# Designing a minibinder around an exposed methionine

A methionine sits on one of the target's helices, in the middle of the binding site, with a phenylalanine one turn away and charged side chains around them. The target is a bacterial polymerase beta nucleotidyltransferase domain-containing protein, and the binder is a 63-residue minibinder.

Target: MADTQLIEKLRRAAAVFEGTGVLAAYAFGSRITGRPRPDSDCDVGYFRELSAAPDPLPFREEMRLADVLSQAAGVEVDLRDLSDAPLEARGRAVEEGVRLFSGDDVRRVGLERDLLARYHDYKDAFRHMHELRLRSGAGRRTH

Starting binder: MSKDYYIKDNDPETEDLLLKEILSFFSNGSPKYIEKVLYKAYTEYGLISKESLERIIKRVREQ

Folding the sequences together gives this model.
């Protein structure tokens, strides 16, 4: 079950992304899906507006953002730049996560649409390959 | 404006400066969290060598 208070605290603090070149940010992971492990971090991923911010944020700037979010949330926030992350990581954050910030709604909607289409194609291909392994995997039969 | 002046040549002064900067943001951060930040400094930002990373992590774990 999602932690509504955690999400509200993060959304209020998400104004910290204004002016940074971040297009959108999402909270995701076990604390958002409602099944956190006892010592889980709170995962927050962000996407840069690549036309305006082609380079990663400076290290100190990312630490500053993580600190602000962690203080607001009351838990350690694992802040990740998802702009160049693997497709599965990007897709999971957007599909399973909760949006905290949008710097440009039109561009953000386009990002989400294009990413989720690719992510769903990936998941379908992965599921198909797994099924093929199960059908051809005649290894141990212990029952 | 932030400019990276850290280098990858196993310089103890650079190692100490990096750790001090991380702790200035996360003074009450768990050792595990500080290690994640250090890994990011190495893998994503190229601020330190792998050898420097390992030395700094050892210091963090021994506290």
């Amino acid at each position: 079950m999602a932690d509504t208070q955690l999400i509200e605290k993060l959304r209020r603090a998400a104004a910290v992304f204004e002016g940074t070149g971040v297009l959108a940010a999402y909270a995701f992971g076990s604390r958002i899906t409602g099944r956190p492990r006892p010592d889980s971090d709170c995962d927050v991923g962000y996407f840069r507006e690549l036309s305006a911010a082609p380079d990663p944020l400076p290290f100190r700037e990312e630490m500053r953002l993580a600190d602000v979010l962690s203080q607001a949330a009351g838990v350690e926030v694992d802040l990740r730049d998802l702009s160049d992350a693997p497709l599965e990581a990007r897709g999971r954050a957007v599909e399973e996560g909760v949006r905290l910030f949008s710097g440009d709604d039109v561009r953000r909607v386009g990002l989400e649409r294009d990413l989720l289409a690719r992510y769903h194609d990936y998941k379908d291909a992965f599921r198909h390959m797994h099924e093929l392994r199960l059908r051809s995997g005649a290894g141990r039969r212990t029952h | 404006m932030s400019k990276d002046y850290y280098i990858k040549d196993n310089d103890p002064e650079t190692e100490d400066l990096l750790l001090k900067e991380i702790l200035s943001f996360f003074s009450n951060g768990s050792p595990k969290y500080i290690e994640k930040v250090l890994y990011k400094a190495y893998t994503e930002y190229g601020l330190i060598s792998k050898e420097s990373l390992e030395r700094i992590i050892k210091r963090v774990r021994e506290q």

Every structure and binding effect here is computed, not measured. Each variant is built on the reference, the best design so far, and compared with it. The methionine and phenylalanine are the target's Met63 and Phe59. All target residues discussed are numbered 57 or higher, except Asp41; the rest belong to the binder.

## The Met63 patch and the neighboring strand

The first variant is I22M+Y33D. Ile22, on the binder's first helix, packs against the target's Phe59 and Met63. Tyr33, on the second helix, lies against Glu76 and Val77 and hydrogen bonds to the backbone of Val77, in a target strand. The modeled complex suggests that binding loosens sharply, and no reliable pose emerges. Aspartate would replace a broad ring with a negative charge near Glu76, though the methionine may share the blame.

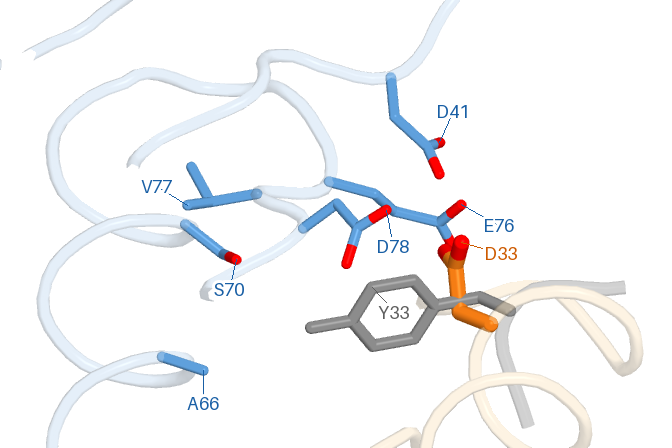
Y33D overlaid on the reference pose near Glu76, Val77 and Asp78, with the old side chain gray, the new one orange and target residues blue. These views use one predicted model apiece and draw its polar contacts as dashes; the text counts only contacts that most of the models share.

F26W+V37E changes two residues that touch Met63. Phe26, in the loop between the binder's helices, also reaches Ala66 and Asp67, while Val37, on the second helix, meets Phe59. Judged against the reference, the predicted hold is far looser. The model cannot place this binder with confidence. Glutamate probably pays heavily for burying its charge, and tryptophan may be too bulky.

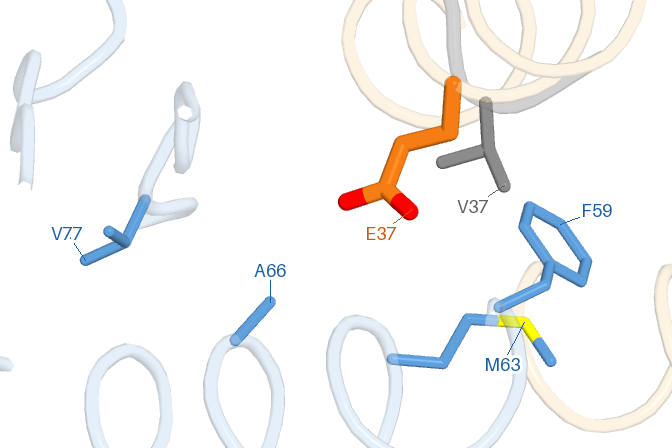
V37E overlaid on the reference pose beside the target's Phe59 and Met63.

F26I+Y33F alters the ring on Met63, Ala66 and Asp67 and the one bonded to Val77. The model expects binding to fall steeply and finds no convincing arrangement. Both substitutions look mild, but isoleucine lacks a flat face and phenylalanine lacks a hydroxyl to donate a hydrogen bond. Either loss could matter.

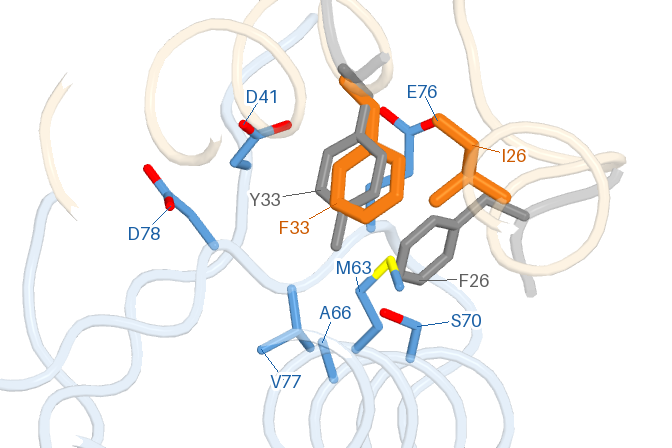
Y33F and F26I overlaid on the reference pose, with the target's Met63, Ala66, Glu76 and Val77.

## Arg60 and Phe59

In E21D+S27P, the first-helix Glu21 packs against the target's Arg60 and forms a salt bridge with it, while the loop's Ser27 has no lasting contact. The modeled complex suggests tighter binding, so this becomes the reference. Asp21 keeps the salt bridge, and the binder's Phe25 now packs against Arg60. The shorter acid may leave room for that ring, or proline may stiffen the loop without touching the target. This variant cannot separate the two.

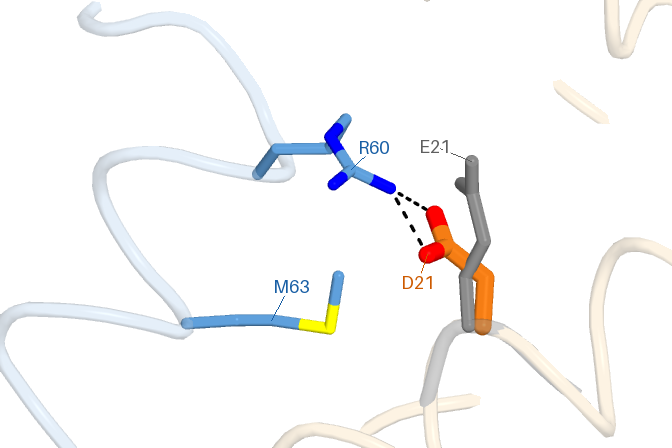
E21D beside the target's Arg60 and Met63.

Y6G+V37Y pairs Tyr6, in an early loop with no stable target contact, with Val37 on Phe59 and Met63. The predicted hold is firmer than the reference's, and both substitutions carry forward. Tyr37 meets the same two residues, and the salt bridge from Lys36 to Asp78, seen in the starting design, shows up again. A ring plausibly covers the hydrophobic patch more fully than valine, although Gly6 could contribute indirectly.

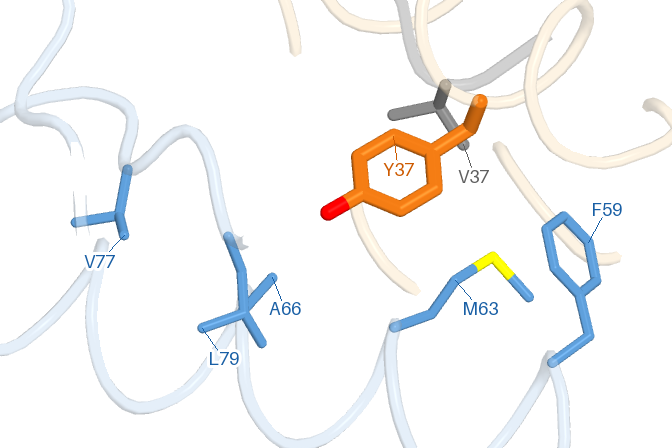
V37Y among the target's Phe59, Met63, Ala66, Val77 and Leu79.

## The aromatic rings at 25, 26 and 33

F26M+Y33K replaces the ring spanning Met63, Ala66 and Asp67, along with the ring lying on Glu76 and Val77. The model expects a large drop in binding. Met26 reaches only Met63. Lys33 still touches Glu76, keeps the backbone hydrogen bond and adds one to Ser70, but no longer packs on Val77. Polar contacts seem a poor exchange for the lost packing.

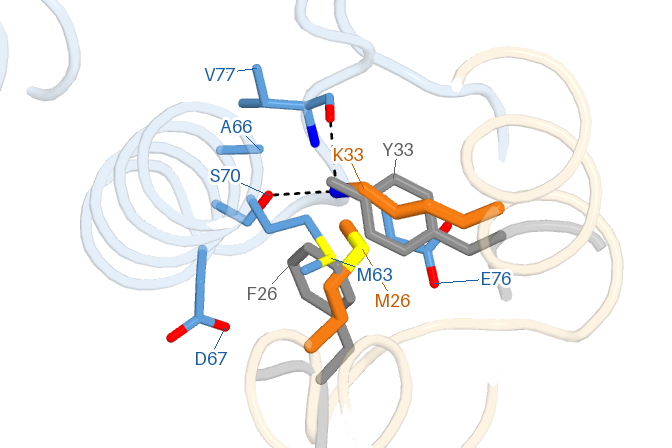
Y33K and F26M near the target's Met63, Ala66, Ser70, Glu76 and Val77.

F25I+Y33K combines the same replacement of Tyr33 with a change to the first-helix Phe25, which rests on Arg60, Met63 and Arg64. The modeled complex suggests much looser binding. Ile25 misses Arg64, and Lys33 trades its Val77 contacts for a salt bridge with Glu76. The binder's Lys36 also pairs with Glu76 and Ser24 bonds to Arg60, but Phe26 leaves Ala66 and Ser30 loses its hydrogen bonds to Glu76. The binder appears to shift, and the new polar contacts do not compensate.

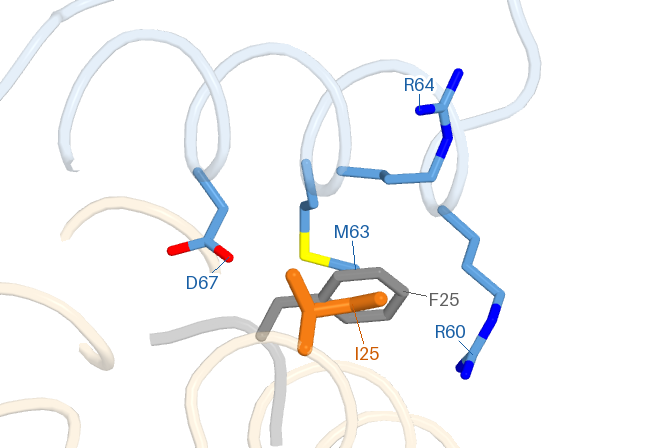
F25I facing the target's Arg60, Met63, Arg64 and Asp67.

Y5L+F25W changes Tyr5, a loop residue that only grazes Phe59 and Arg60, and enlarges the ring on Arg60, Met63 and Arg64. Against the reference, the predicted hold is far looser, with no dependable pose. Tryptophan may not fit between the arginines, though an effect of Leu5 cannot be excluded.

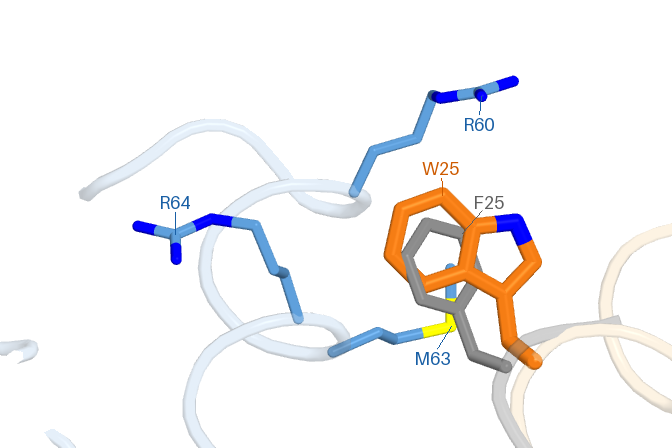
F25W overlaid on the reference pose beside the target's Arg60, Met63 and Arg64.

D4E+Y33K lengthens Asp4, a loop residue with no persistent contact, and again removes the tyrosine from Glu76 and Val77. The model expects binding to fall. Glu4 gains packing and a salt bridge with Arg60, while Lys33 touches Glu76 and bonds to Ser70 and the Val77 backbone. All three Lys33 variants lose packing on Val77 and fare worse, which suggests that the ring matters beyond its hydrogen bond.

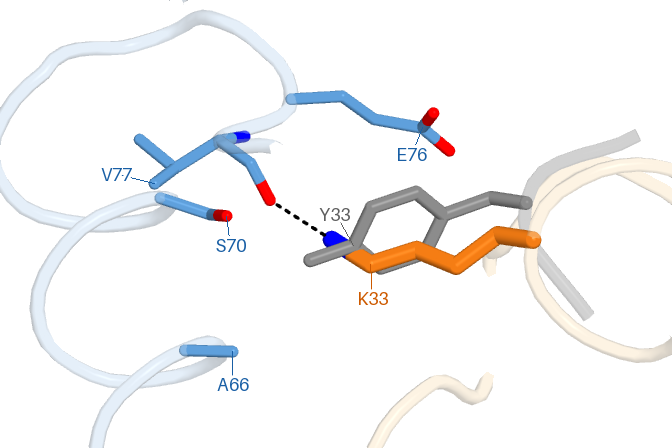
Y33K near the target's Ala66, Ser70, Glu76 and Val77.

F26M+K32R revisits the ring on Met63, Ala66 and Asp67 and changes Lys32, a second-helix residue with no regular target partner. The modeled complex suggests looser binding. Arg32 forms salt bridges with the target's Asp41 and Glu76, but Met26 again touches only Met63. The lost coverage probably outweighs the added charge pairs.

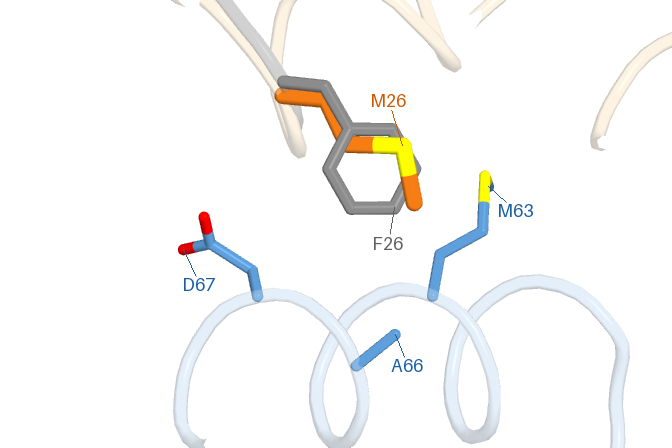
F26M beside the target's Met63, Ala66 and Asp67.

## The second helix and the hydrophobic center

K36R+Y45L alters two second-helix residues. Lys36 forms salt bridges with the target's Asp41 and Asp78 and packs against the latter. Tyr45 rests on Pro58 and Phe59 and hydrogen bonds to the Leu57 backbone. The predicted hold is far looser than the reference's, and the pose is uncertain. Arginine preserves the charge, whereas leucine loses both ring and hydroxyl, making Y45L the likelier cause.

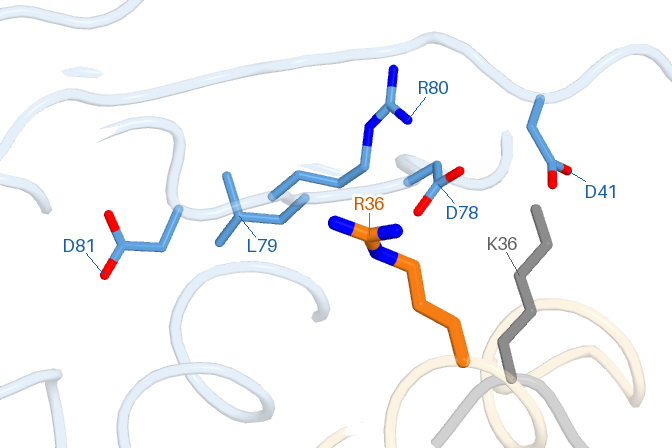
K36R near the target's Asp41, Asp78 and Arg80.

F25Q+F26K replaces the adjacent rings that together cover Arg60, Met63, Arg64, Ala66 and Asp67. The model expects binding to fall a long way and settles on no trustworthy complex. Two flexible polar chains would shield Met63 poorly, and lysine brings a positive charge toward an arginine-bearing helix.

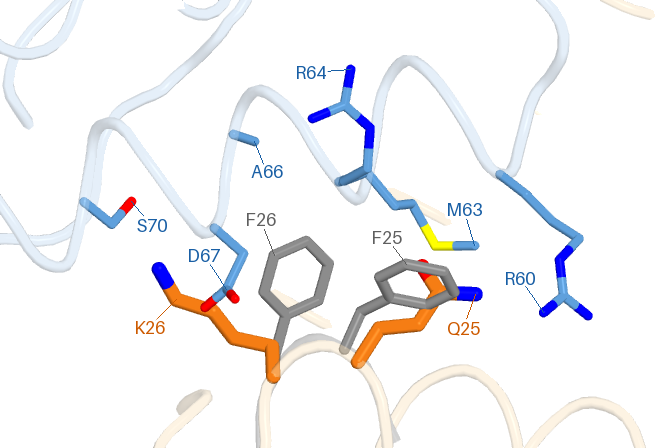
F25Q and F26K overlaid on the reference pose along the target's Arg60, Met63, Arg64 and Asp67.

Y45W+L47V changes the tyrosine at Leu57, Pro58 and Phe59, plus Leu47, which touches Phe59 from the following loop. The modeled complex suggests greatly weakened binding, without a well-defined pose. Tryptophan probably cannot reproduce the tyrosine's hydrogen bond geometry, and valine may be too short to reach Phe59.

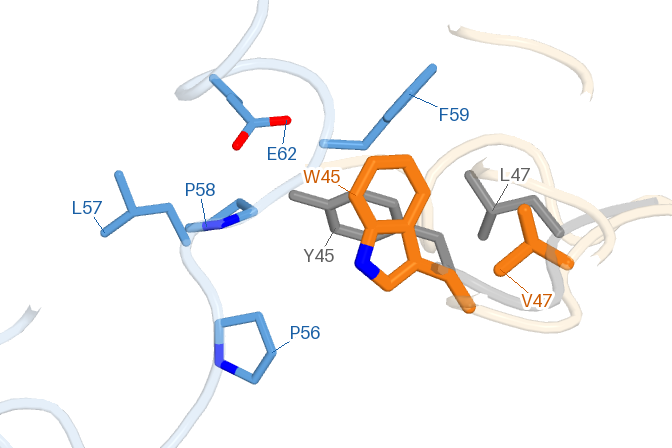
Y45W and L47V overlaid on the reference pose near the target's Leu57, Pro58 and Phe59.

## The connecting loop and the acidic edge

In I22T+S30D, Ile22 sits on Phe59 and Met63, and the loop's Ser30 hydrogen bonds to Glu76 through both backbone and side chain. Judged against the reference, the predicted hold is much looser. No credible docking appears. Threonine puts a hydroxyl into hydrophobic packing, and aspartate would likely repel Glu76.

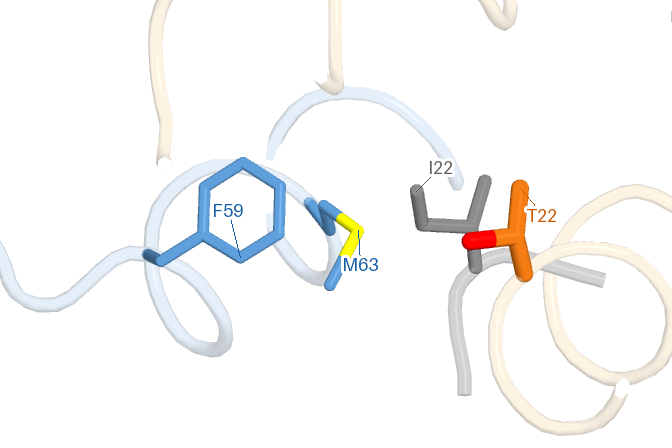
I22T overlaid on the reference pose against the target's Phe59 and Met63.

N28Q+K36R lengthens Asn28, a loop residue that brushes Glu76, and swaps the lysine paired with the target's Asp41 and Asp78. The model expects binding to stay about level, so the reference is kept. Gln28 remains marginal, and Arg36 retains both salt bridges and the packing on Asp78. Either positive side chain seems to serve, which strengthens the case against Y45L in the earlier pairing.

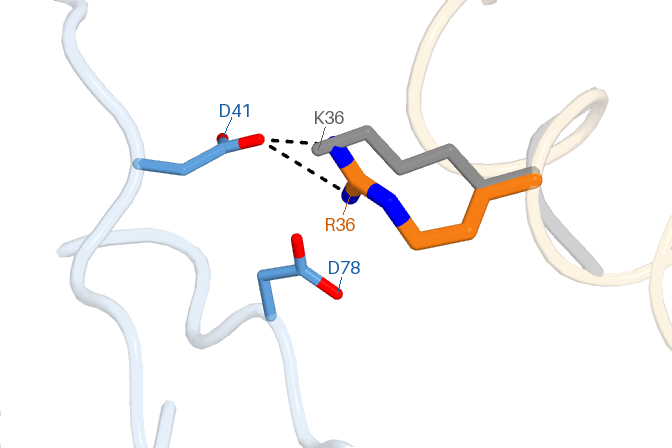
K36R with the target's Asp41 and Asp78.

## The rings facing Val77 and the target helix

Y33H+Y37I replaces the tyrosine on Glu76 and Val77 and the tyrosine on Phe59 and Met63. The modeled complex suggests that binding loosens. Ile37 keeps both partners, but His33 touches only Glu76, losing the Val77 packing and hydrogen bond. Histidine's shorter reach is a plausible cause, though isoleucine also offers less surface than the ring it replaces.

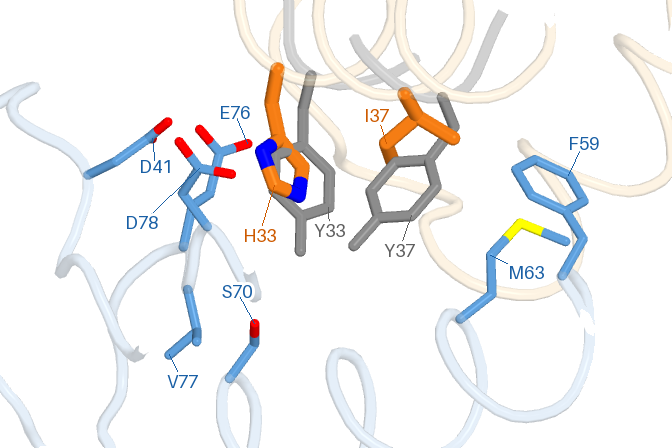
Y33H and Y37I near the target's Phe59, Met63, Glu76 and Val77.

Y5W+F26Y enlarges Tyr5, at the fringe of Phe59 and Arg60, and adds a hydroxyl to the ring on Met63, Ala66 and Asp67. Against the reference, the predicted hold is far looser, and the binder's placement is unreliable. There may be no room for that hydroxyl, but Trp5 could also be responsible, and no contacts are available to decide.

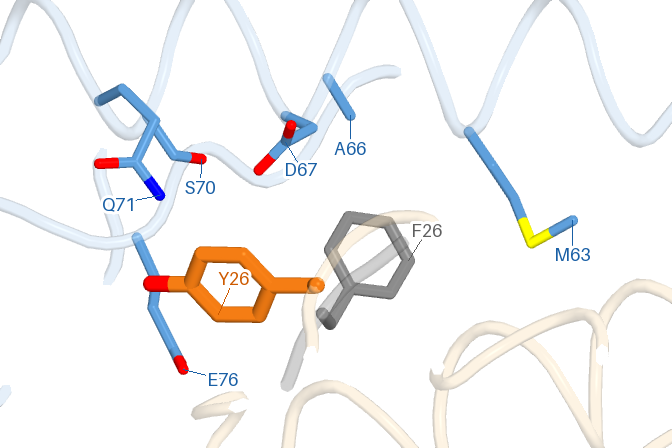
F26Y near the target's Met63, Ala66, Asp67 and Ser70.

F25D+S30N changes the ring on Arg60, Met63 and Arg64 and the serine bonded to Glu76. The model expects binding to fall sharply and yields no firm pose. An acid between two arginines looks attractive, but it would leave Met63 less covered. Asparagine may also disturb the loop's fit against Glu76.

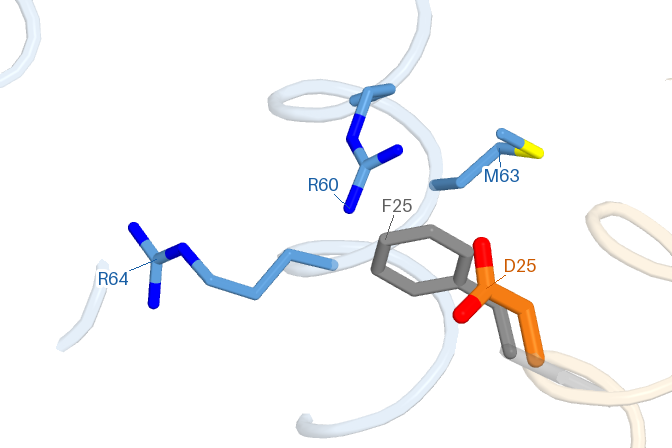
F25D overlaid on the reference pose facing the target's Arg60, Met63 and Arg64.

## What this target wants from a binder

The best design carries Y6G+E21D+S27P+V37Y. It is predicted to bind better than the start, with a confidently modeled interface.

Final binder: MSKDYGIKDNDPETEDLLLKDILSFFPNGSPKYIEKYLYKAYTEYGLISKESLERIIKRVREQ

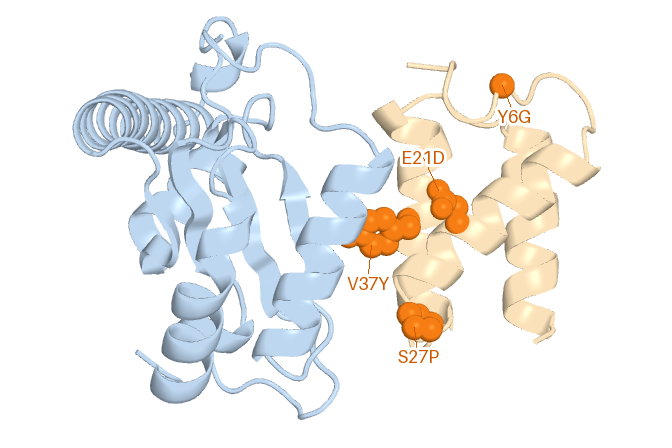
The final complex, with the target pale blue, the binder pale orange and side chains that differ from the start as orange spheres.

The predictions favor generous hydrophobic cover over the target's Phe59 and Met63. The binder's Ile22 and Tyr37 touch both, Phe25 and Phe26 close over Met63, and Leu18, Ala41, Tyr45 and Leu47 surround Phe59. Phenylalanine is preferred at 25 and 26, where every variant with a replacement fares worse. Tyrosine suits 33 and 45, combining packing with a hydrogen bond to the target's backbone.

Around that center, the modeled interface favors aspartate at 21 for Arg60, serine at 30 for Glu76, and lysine or arginine at 36 for the target's Asp41 and Asp78. The binder's Lys40, never varied, pairs with Glu62 and bonds to the Leu79 backbone.

Because substitutions come in pairs, individual assignments remain inferences. Still, the predictions argue against charged or strongly polar side chains on the hydrophobic center, acids facing Glu76, tryptophan in place of the interface rings, and giving up aromatic packing for extra salt bridges.